Our starting design is an 80-residue minibinder against the bacterial protein YahA.

Here is the target: MVAKTILEQLGSGKFIAMTGSKEFIDLGNGLRMNLARNKTSANRLEIILDRETDTYTMKFFRQTFSKKTFEVSKKDIALHEGVYSDMLEEMFTSVTGLYTRL

And here is the starting binder: LLRILKILLRILLFLIRENNIDIIDEGDPGESEAASDARHEAEGARMSPAEQRGAHRRMMRSLPILMADYEEMRRNRIGQ

Predicted complex (target, then binder):
């Protein structure tokens, strides 16, 4: 299962404890999570498997709702394609500033 | 219509909380949640019929987006 494999590659429980990420969702072809406060405004991350290249695409974005306009909005914050499984943690830290390891 | 808008907003805010979506509120820094709620209620009470229809339309547009997100989270959550 792609989503579970991605979470294992990130470090599973250690990743969760270190970064505070939560609400992991199986997208079928990837994994979504809610991000803790970090150095960007992103509050969600999607990691999608590109089966043709056997690499991941990491999409960091901000999902908001306005109490003034009553509209839901999505703002892209960062996009990284061609990420190998052993680089997921480093890329996560590079974008968010949150460390995945002690 | 105003009564319907209040019910819809309550539903939207529930879904937003369940989906961990950031709320944009343009109140003063340090404004309490109660003060923010009172301000928004007063603003809603002054809405013209046209403004009420616009708000209704935008709420109805946002609702299915939030419902779909909520259902995906409930159905496909992992790591529990």
């Amino acid at each position: 299962m792609v989503a579970k494999t991605i979470l294992e590659q990130l470090g599973s429980g250690k990743f969760i404890a270190m970064t505070g990420s939560k609400e992991f969702i199986d997208l079928g072809n990837g994994l979504r999570m809610n991000l803790a406060r970090n150095k960007t405004s992103a509050n969600r991350l999607e990691i999608i498997l590109d089966r043709e290249t056997d690499t991941y695409t990491m999409k960091f974005f901000r999902q908001t709702f306005s109490k003034k306009t009553f509209e839901v909005s999505k703002k892209d914050i960062a996009l990284h394609e061609g990420v190998y499984s052993d680089m997921l943690e480093e890329m996560f830290t590079s974008v968010t500033g949150l460390y995945t390891r002690l | 219509l105003l009564r319907i808008l209040k019910i819809l907003l309550r539903i939207l805010l529930f879904l937003i909380r369940e989906n961990n979506i950031d709320i944009i509120d343009e109140g003063d820094p340090g404004e309490s949640e109660a003060a923010s709620d009172a301000r928004h209620e007063a603003e809603g009470a002054r809405m013209s019929p046209a403004e009420q229809r616009g708000a209704h339309r935008r709420m109805m547009r946002s609702l299915p987006i939030l419902m779909a997100d909520y259902e995906e989270m409930r159905r496909n959550r992992i790591g529990q």

Every structure and binding outcome here is a computed prediction, not a measurement.

The binder lays a short strand alongside target residues Q63 to K67. Its first helix covers target F65, its second meets target K67, and its third runs from target F70 across to I25, ending in a tail that tucks against target F24.

## Candidate 1

We begin with L to I at position 13 and I to G at position 78. L13 grazes target F65 and K67, while I78 nestles against target A3, F24 and L31. The pair leaves the binder's predicted hold far looser, so we keep the starting design.

The variant has no reliable placement to inspect. Losing the tail's hydrophobic anchor is a plausible cause, though position 13 may contribute.

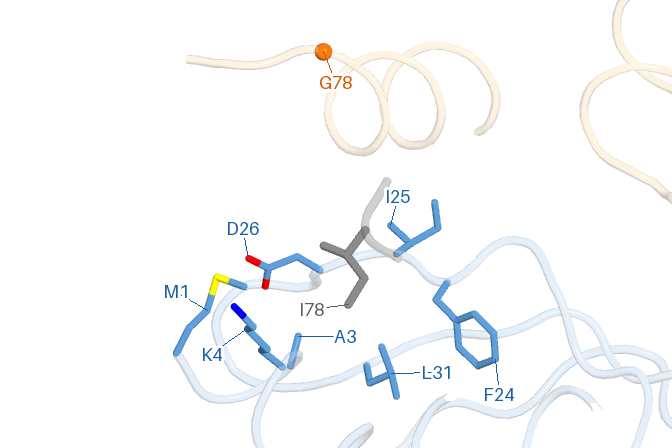
I to G at position 78, overlaid on the earlier pose near target A3, F24 and L31, with the old side chain gray, the new residue orange and target residues blue. Here and below, any dashes link polar atoms that lie close in one sampled model; only those that persist from model to model count as bonds in the text.

## Candidate 2

Next is G to L at position 44, in the second helix, where glycine makes no lasting target contact. Predicted recognition of the target improves, and this becomes the running best.

L44 now rests on target F70, as does binder M47. Leucine probably fills an empty space beside the aromatic ring, and may also steady the helix.

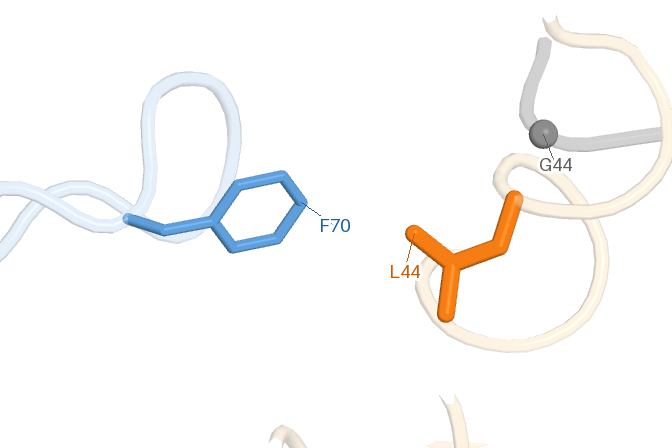
G to L at position 44, beside target F70.

## Candidate 3

Take R to S at position 58 and M to Y at position 59. R58 hydrogen-bonds to the backbone of target T69 and pairs with target E71, while M59 lies against target F70. When evaluated, these changes hurt predicted binding badly and are dropped.

No dependable pose emerges. Serine may be too short for arginine's contacts, and tyrosine may crowd target F70.

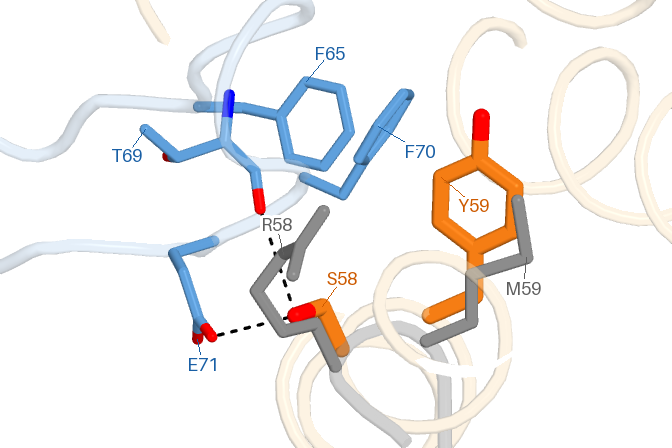
R to S at position 58 and M to Y at position 59, near target T69, F70 and E71.

## Candidate 4

Here we have M to I at position 59 and R to Q at position 77. M59 touches target F70, and R77 forms a salt bridge with target E23 while leaning on I25. What this variant does to modelled binding is reduce it, so we set it aside.

I59 still meets target F70 and Q77 target I25, but the salt bridge is gone. The lost charge or the branched shape at position 59 could be responsible.

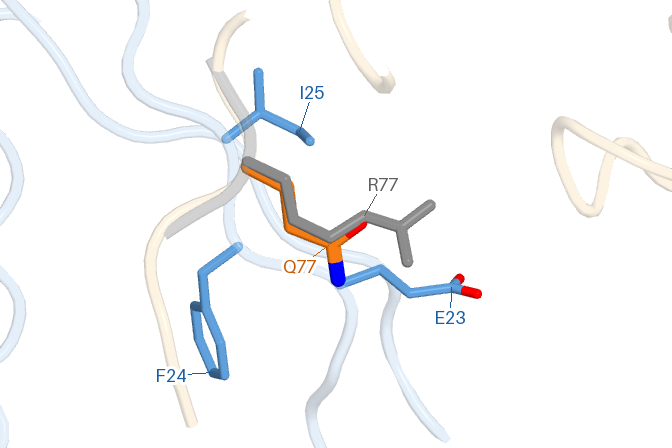
R to Q at position 77, near target E23 and I25.

## Candidate 5

Consider E to P at position 26, a loop residue brushing target K68, and D to E at position 69, which bridges target R32 and R44. When it comes to this pair, predicted binding stays about where it was, and the running best stands.

P26 rests against target K68, and E69 keeps both salt bridges, suggesting that either acid can reach those arginines.

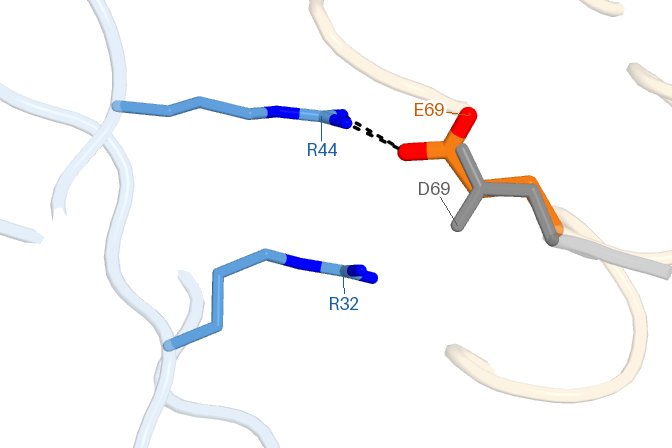
D to E at position 69, with target R32 and R44.

## Candidate 6

Now S to V at position 36, where serine hydrogen-bonds to target K67. Compared with the running best, this produces looser predicted binding, so serine stays.

Valine only skims the lysine and has no hydroxyl. Since the change comes alone, the missing hydrogen bond is the likely explanation.

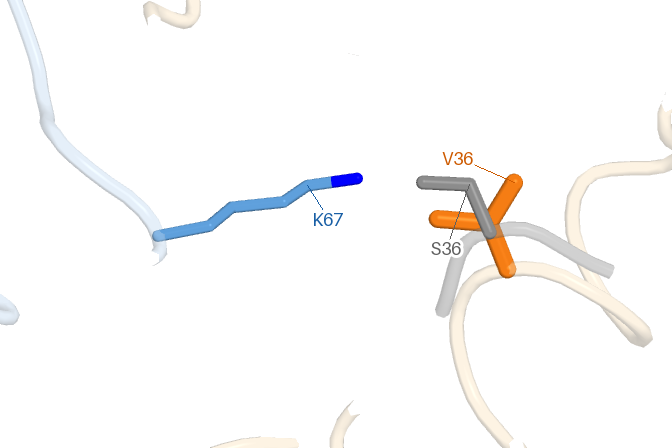
S to V at position 36, beside target K67.

## Candidate 7

This one combines E to D at position 26, in light contact with target K68, and L to I at position 44, against target F70. It leaves the predicted hold much as it was, and neither change is kept.

D26 forms a salt bridge with target K68, perhaps too exposed to matter. I44 still covers target F70, where either hydrophobic side chain seems to serve.

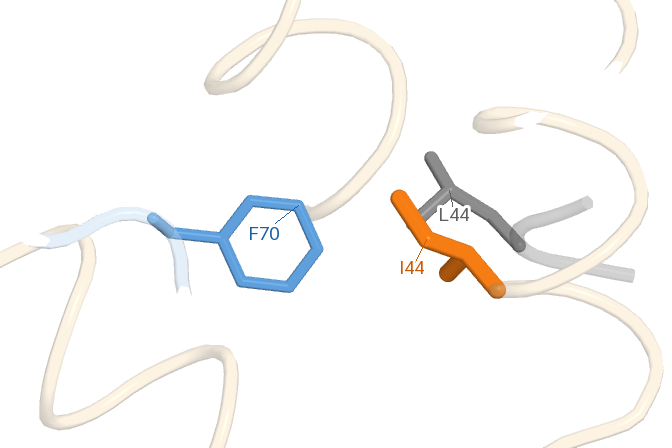
L to I at position 44, beside target F70.

## Candidate 8

Where the first helix ends, we have N to L at position 19 and N to G at position 20. The backbone of N19 hydrogen-bonds to target R44, and N20 grazes target N34. In this variant, predicted recognition is improved, and both changes carry forward.

The L19 backbone now bonds to target N34 as well as R44. Leucine favors helices and glycine permits tight turns, so together they may position this backbone better.

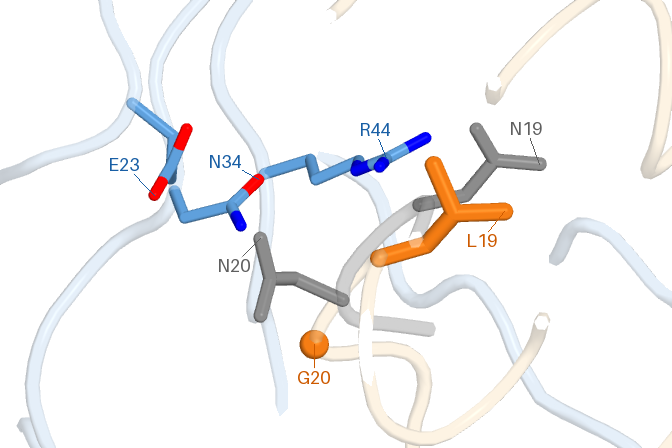
N to L at position 19 and N to G at position 20, near target N34 and R44.

## Candidate 9

Next come E to Y at position 33, on the fringe of target K67, and M to V at position 73, against target I25. On evaluation, they neither help nor hurt predicted binding appreciably, and are left behind.

Y33 finds no steady partner, while V73 still reaches target I25. Binder E72 loses its salt bridge to target R32, which hints that this bridge is dispensable.

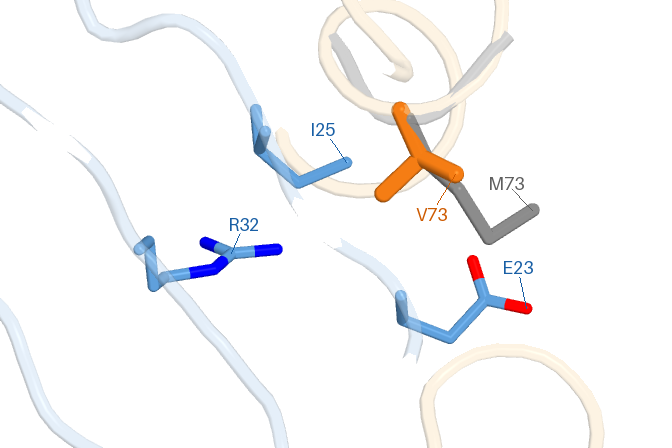
M to V at position 73, near target I25 and R32.

## Candidate 10

Try G to W at position 20 with M to V at position 59. G20 brushes target N34 and N43, and M59 sits on target F70. The predicted effect is to reduce binding sharply, so both are discarded.

W20 reaches target K22 and E23, and V59 still touches target F70. However, the hydrogen bonds from binder L19 to target N34 and binder S36 to target K67 disappear. Tryptophan may distort the turn, and valine may fit less snugly than methionine.

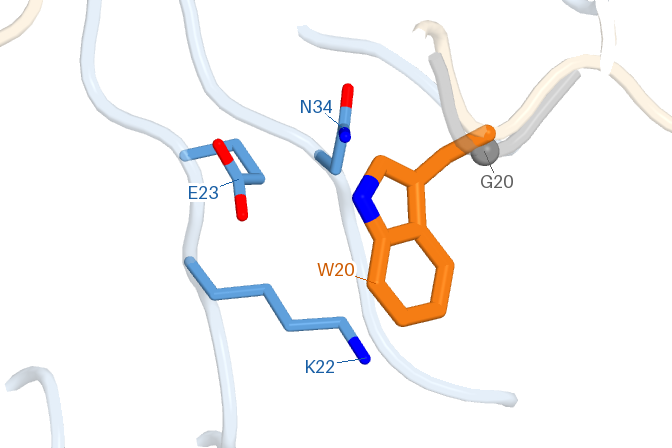
G to W at position 20, near target K22, E23 and N34.

## Candidate 11

Now S to D at position 62, whose serine hydrogen-bonds to the backbone of target F70 and V72. When it comes to this change, computed binding gets worse, and we keep serine.

D62 touches target V72 but makes neither bond. A small hydroxyl that both donates and accepts probably suits this stretch of backbone better than a charged carboxylate.

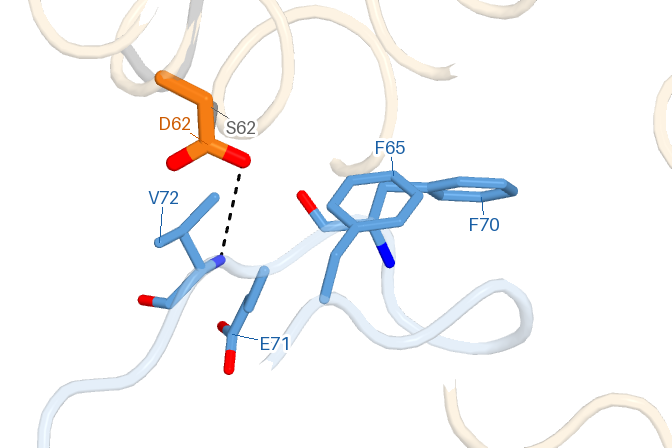
S to D at position 62, near target F70 and V72.

## Candidate 12

Here are I to V at position 23 and S to T at position 36. Both original residues engage target K67, by packing and by a hydrogen bond respectively. Together the changes produce looser predicted binding than the running best, which stays.

V23 keeps its contact, but T36 hardly reaches the lysine, and binder L13 slips off target F65. As with valine at position 36, the lost hydrogen bond is a suspect, although the smaller residue at 23 may share the blame.

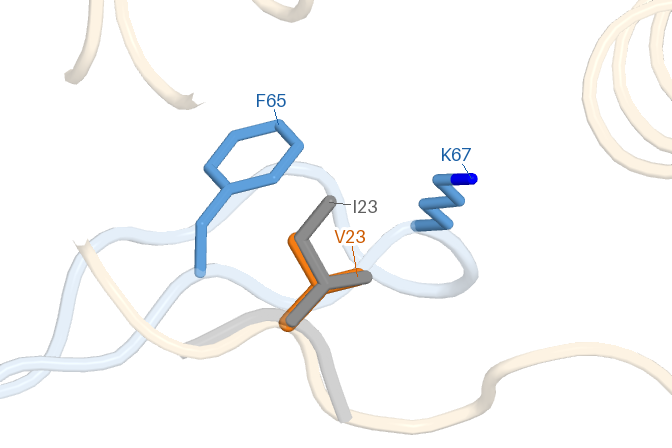
I to V at position 23, near target F65 and K67.

## Candidate 13

Take L to Q at position 19 and R to Y at position 58. The L19 backbone bonds to target N34 and R44, while R58 engages target T69 and E71. This leaves the modelled hold far looser, and neither change survives.

Q19 preserves its backbone bonds. Y58 lies on target E71 but loses the bond to target T69, which points toward the arginine without isolating it.

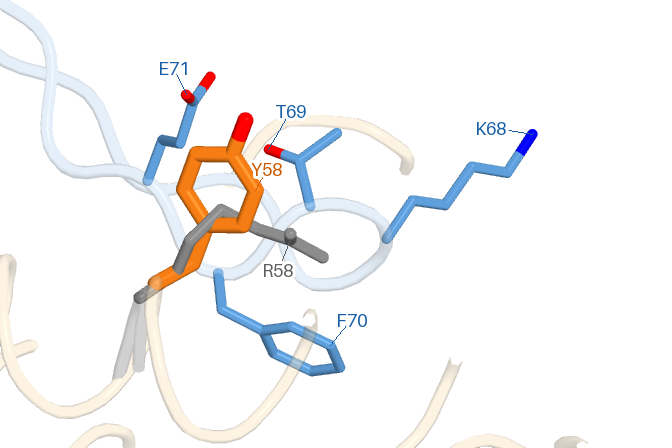
R to Y at position 58, near target T69 and E71.

## Candidate 14

In the binder's strand, we have D to V at position 22 and I to F at position 24. D22 pairs with target R62 and the backbone of Q63 and F65, while I24 rests on target T64. Predicted recognition is poorer than in the running best, so we move on without them.

V22 touches target N43, R62 and T64 but loses the salt bridge and the Q63 backbone bond. Binder F24 shifts to target S66. Weaker strand pairing may be the cause.

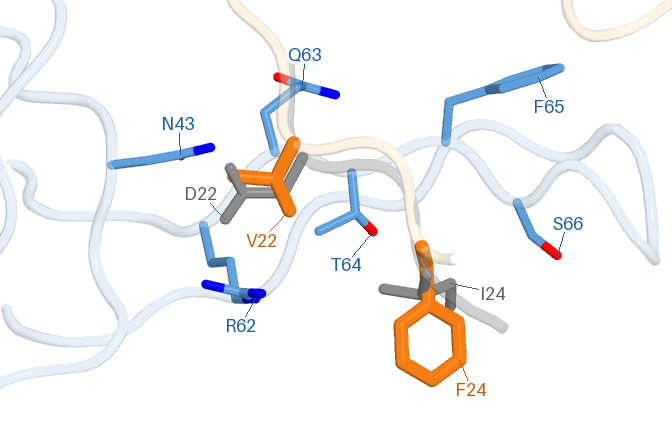
D to V at position 22 and I to F at position 24, along target R62 to S66.

## Candidate 15

Now I to E at position 24, against target T64, and H to V at position 40, against target K67. Evaluated together, they neither help nor hurt predicted binding much, and the running best stands.

E24 keeps that packing and its backbone bond to target F65, while V40 touches target K67 and F70. Backbone pairing may matter more at position 24 than hydrophobicity.

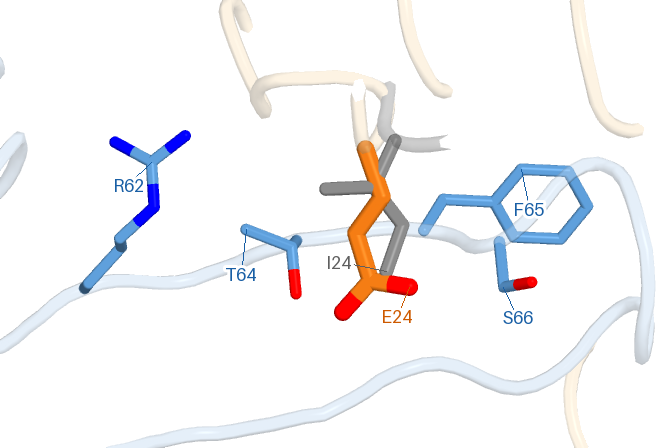
I to E at position 24, near target T64 and F65.

## Candidate 16

Consider I to A at position 16 and E to F at position 72. I16 contacts target F65, while E72 lies on target I25 and pairs with target R32. What this variant does to predicted binding is improve it greatly, and both changes carry forward.

F72 spans target I25 and L27, a hydrophobic patch that should suit an aromatic ring. A16 still touches target F65, now joined by binder L9, so alanine may let the helix settle closer. We cannot divide the credit.

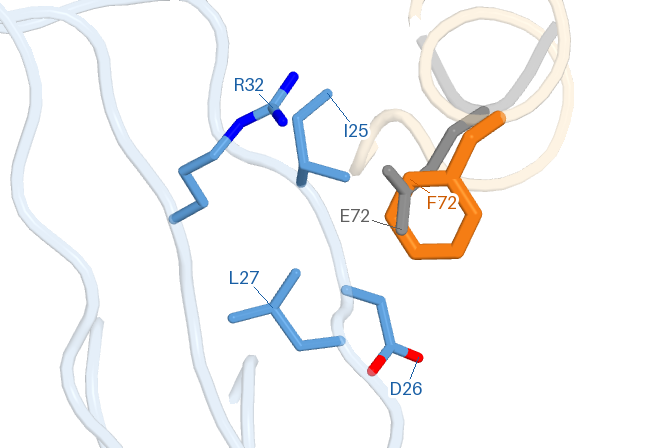
E to F at position 72, near target I25, L27 and R32.

## Candidate 17

On this new background come I to E at position 24 and H to V at position 40 again. I24 touches target T64 and S66, and H40 target K67. As for predicted binding, it stays about where it was, so neither is adopted.

E24 gains a salt bridge with target R62 and V40 reaches target F70, while binder L9 leaves target F65. Gains and losses may simply cancel.

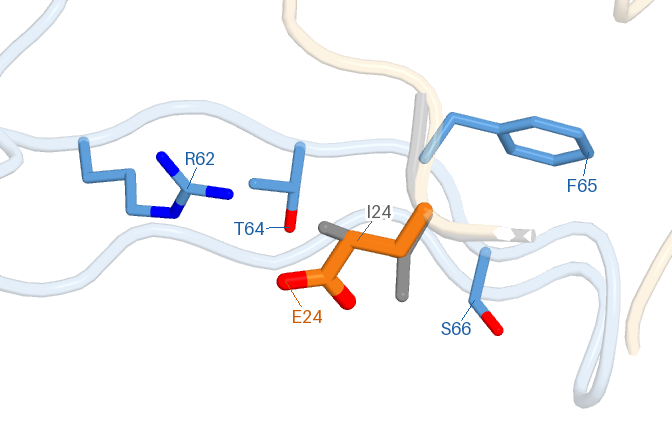
I to E at position 24, near target R62 and T64.

## The design and its target

The overall best is candidate 16, predicted to bind far better than the start. It carries A16, L19, G20, L44 and F72.

Here is its sequence: LLRILKILLRILLFLARELGIDIIDEGDPGESEAASDARHEAELARMSPAEQRGAHRRMMRSLPILMADYEFMRRNRIGQ

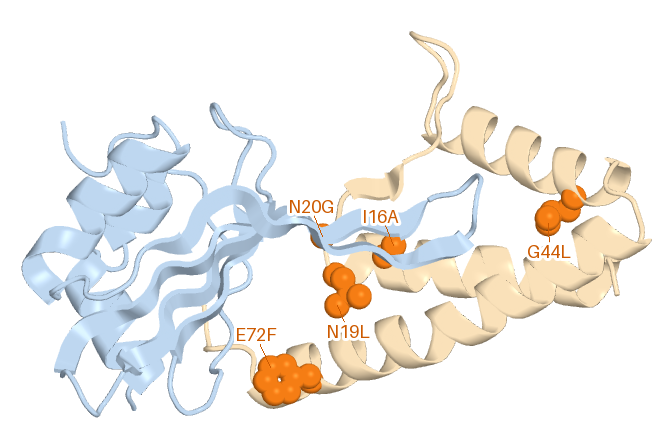
The whole final complex, with the target pale blue, the binder pale orange and side chains that differ from the start as orange spheres.

So what does this target want? The predictions favor hydrophobic cover for target F70, from leucine or isoleucine at binder position 44, alongside methionine at 59. They also favor two pairs tested only as pairs: a small residue at 16 with an aromatic at 72, and leucine at 19 with glycine at 20.

Among the binder's polar contacts, they favor serine at 36 and 62, each tested alone, and accept either acid at 69. Evidence from combined changes supports keeping aspartate at 22, arginine at 58 and 77, and a hydrophobic anchor at 78. Binder positions 26, 33, 40 and 73 look more forgiving.

The things to avoid, on these predictions, are bulk in the turn at position 20, aromatic or beta-branched replacements at 59, and side chains that give up the hydrogen bonds to target K67 or to the target backbone from T69 to V72.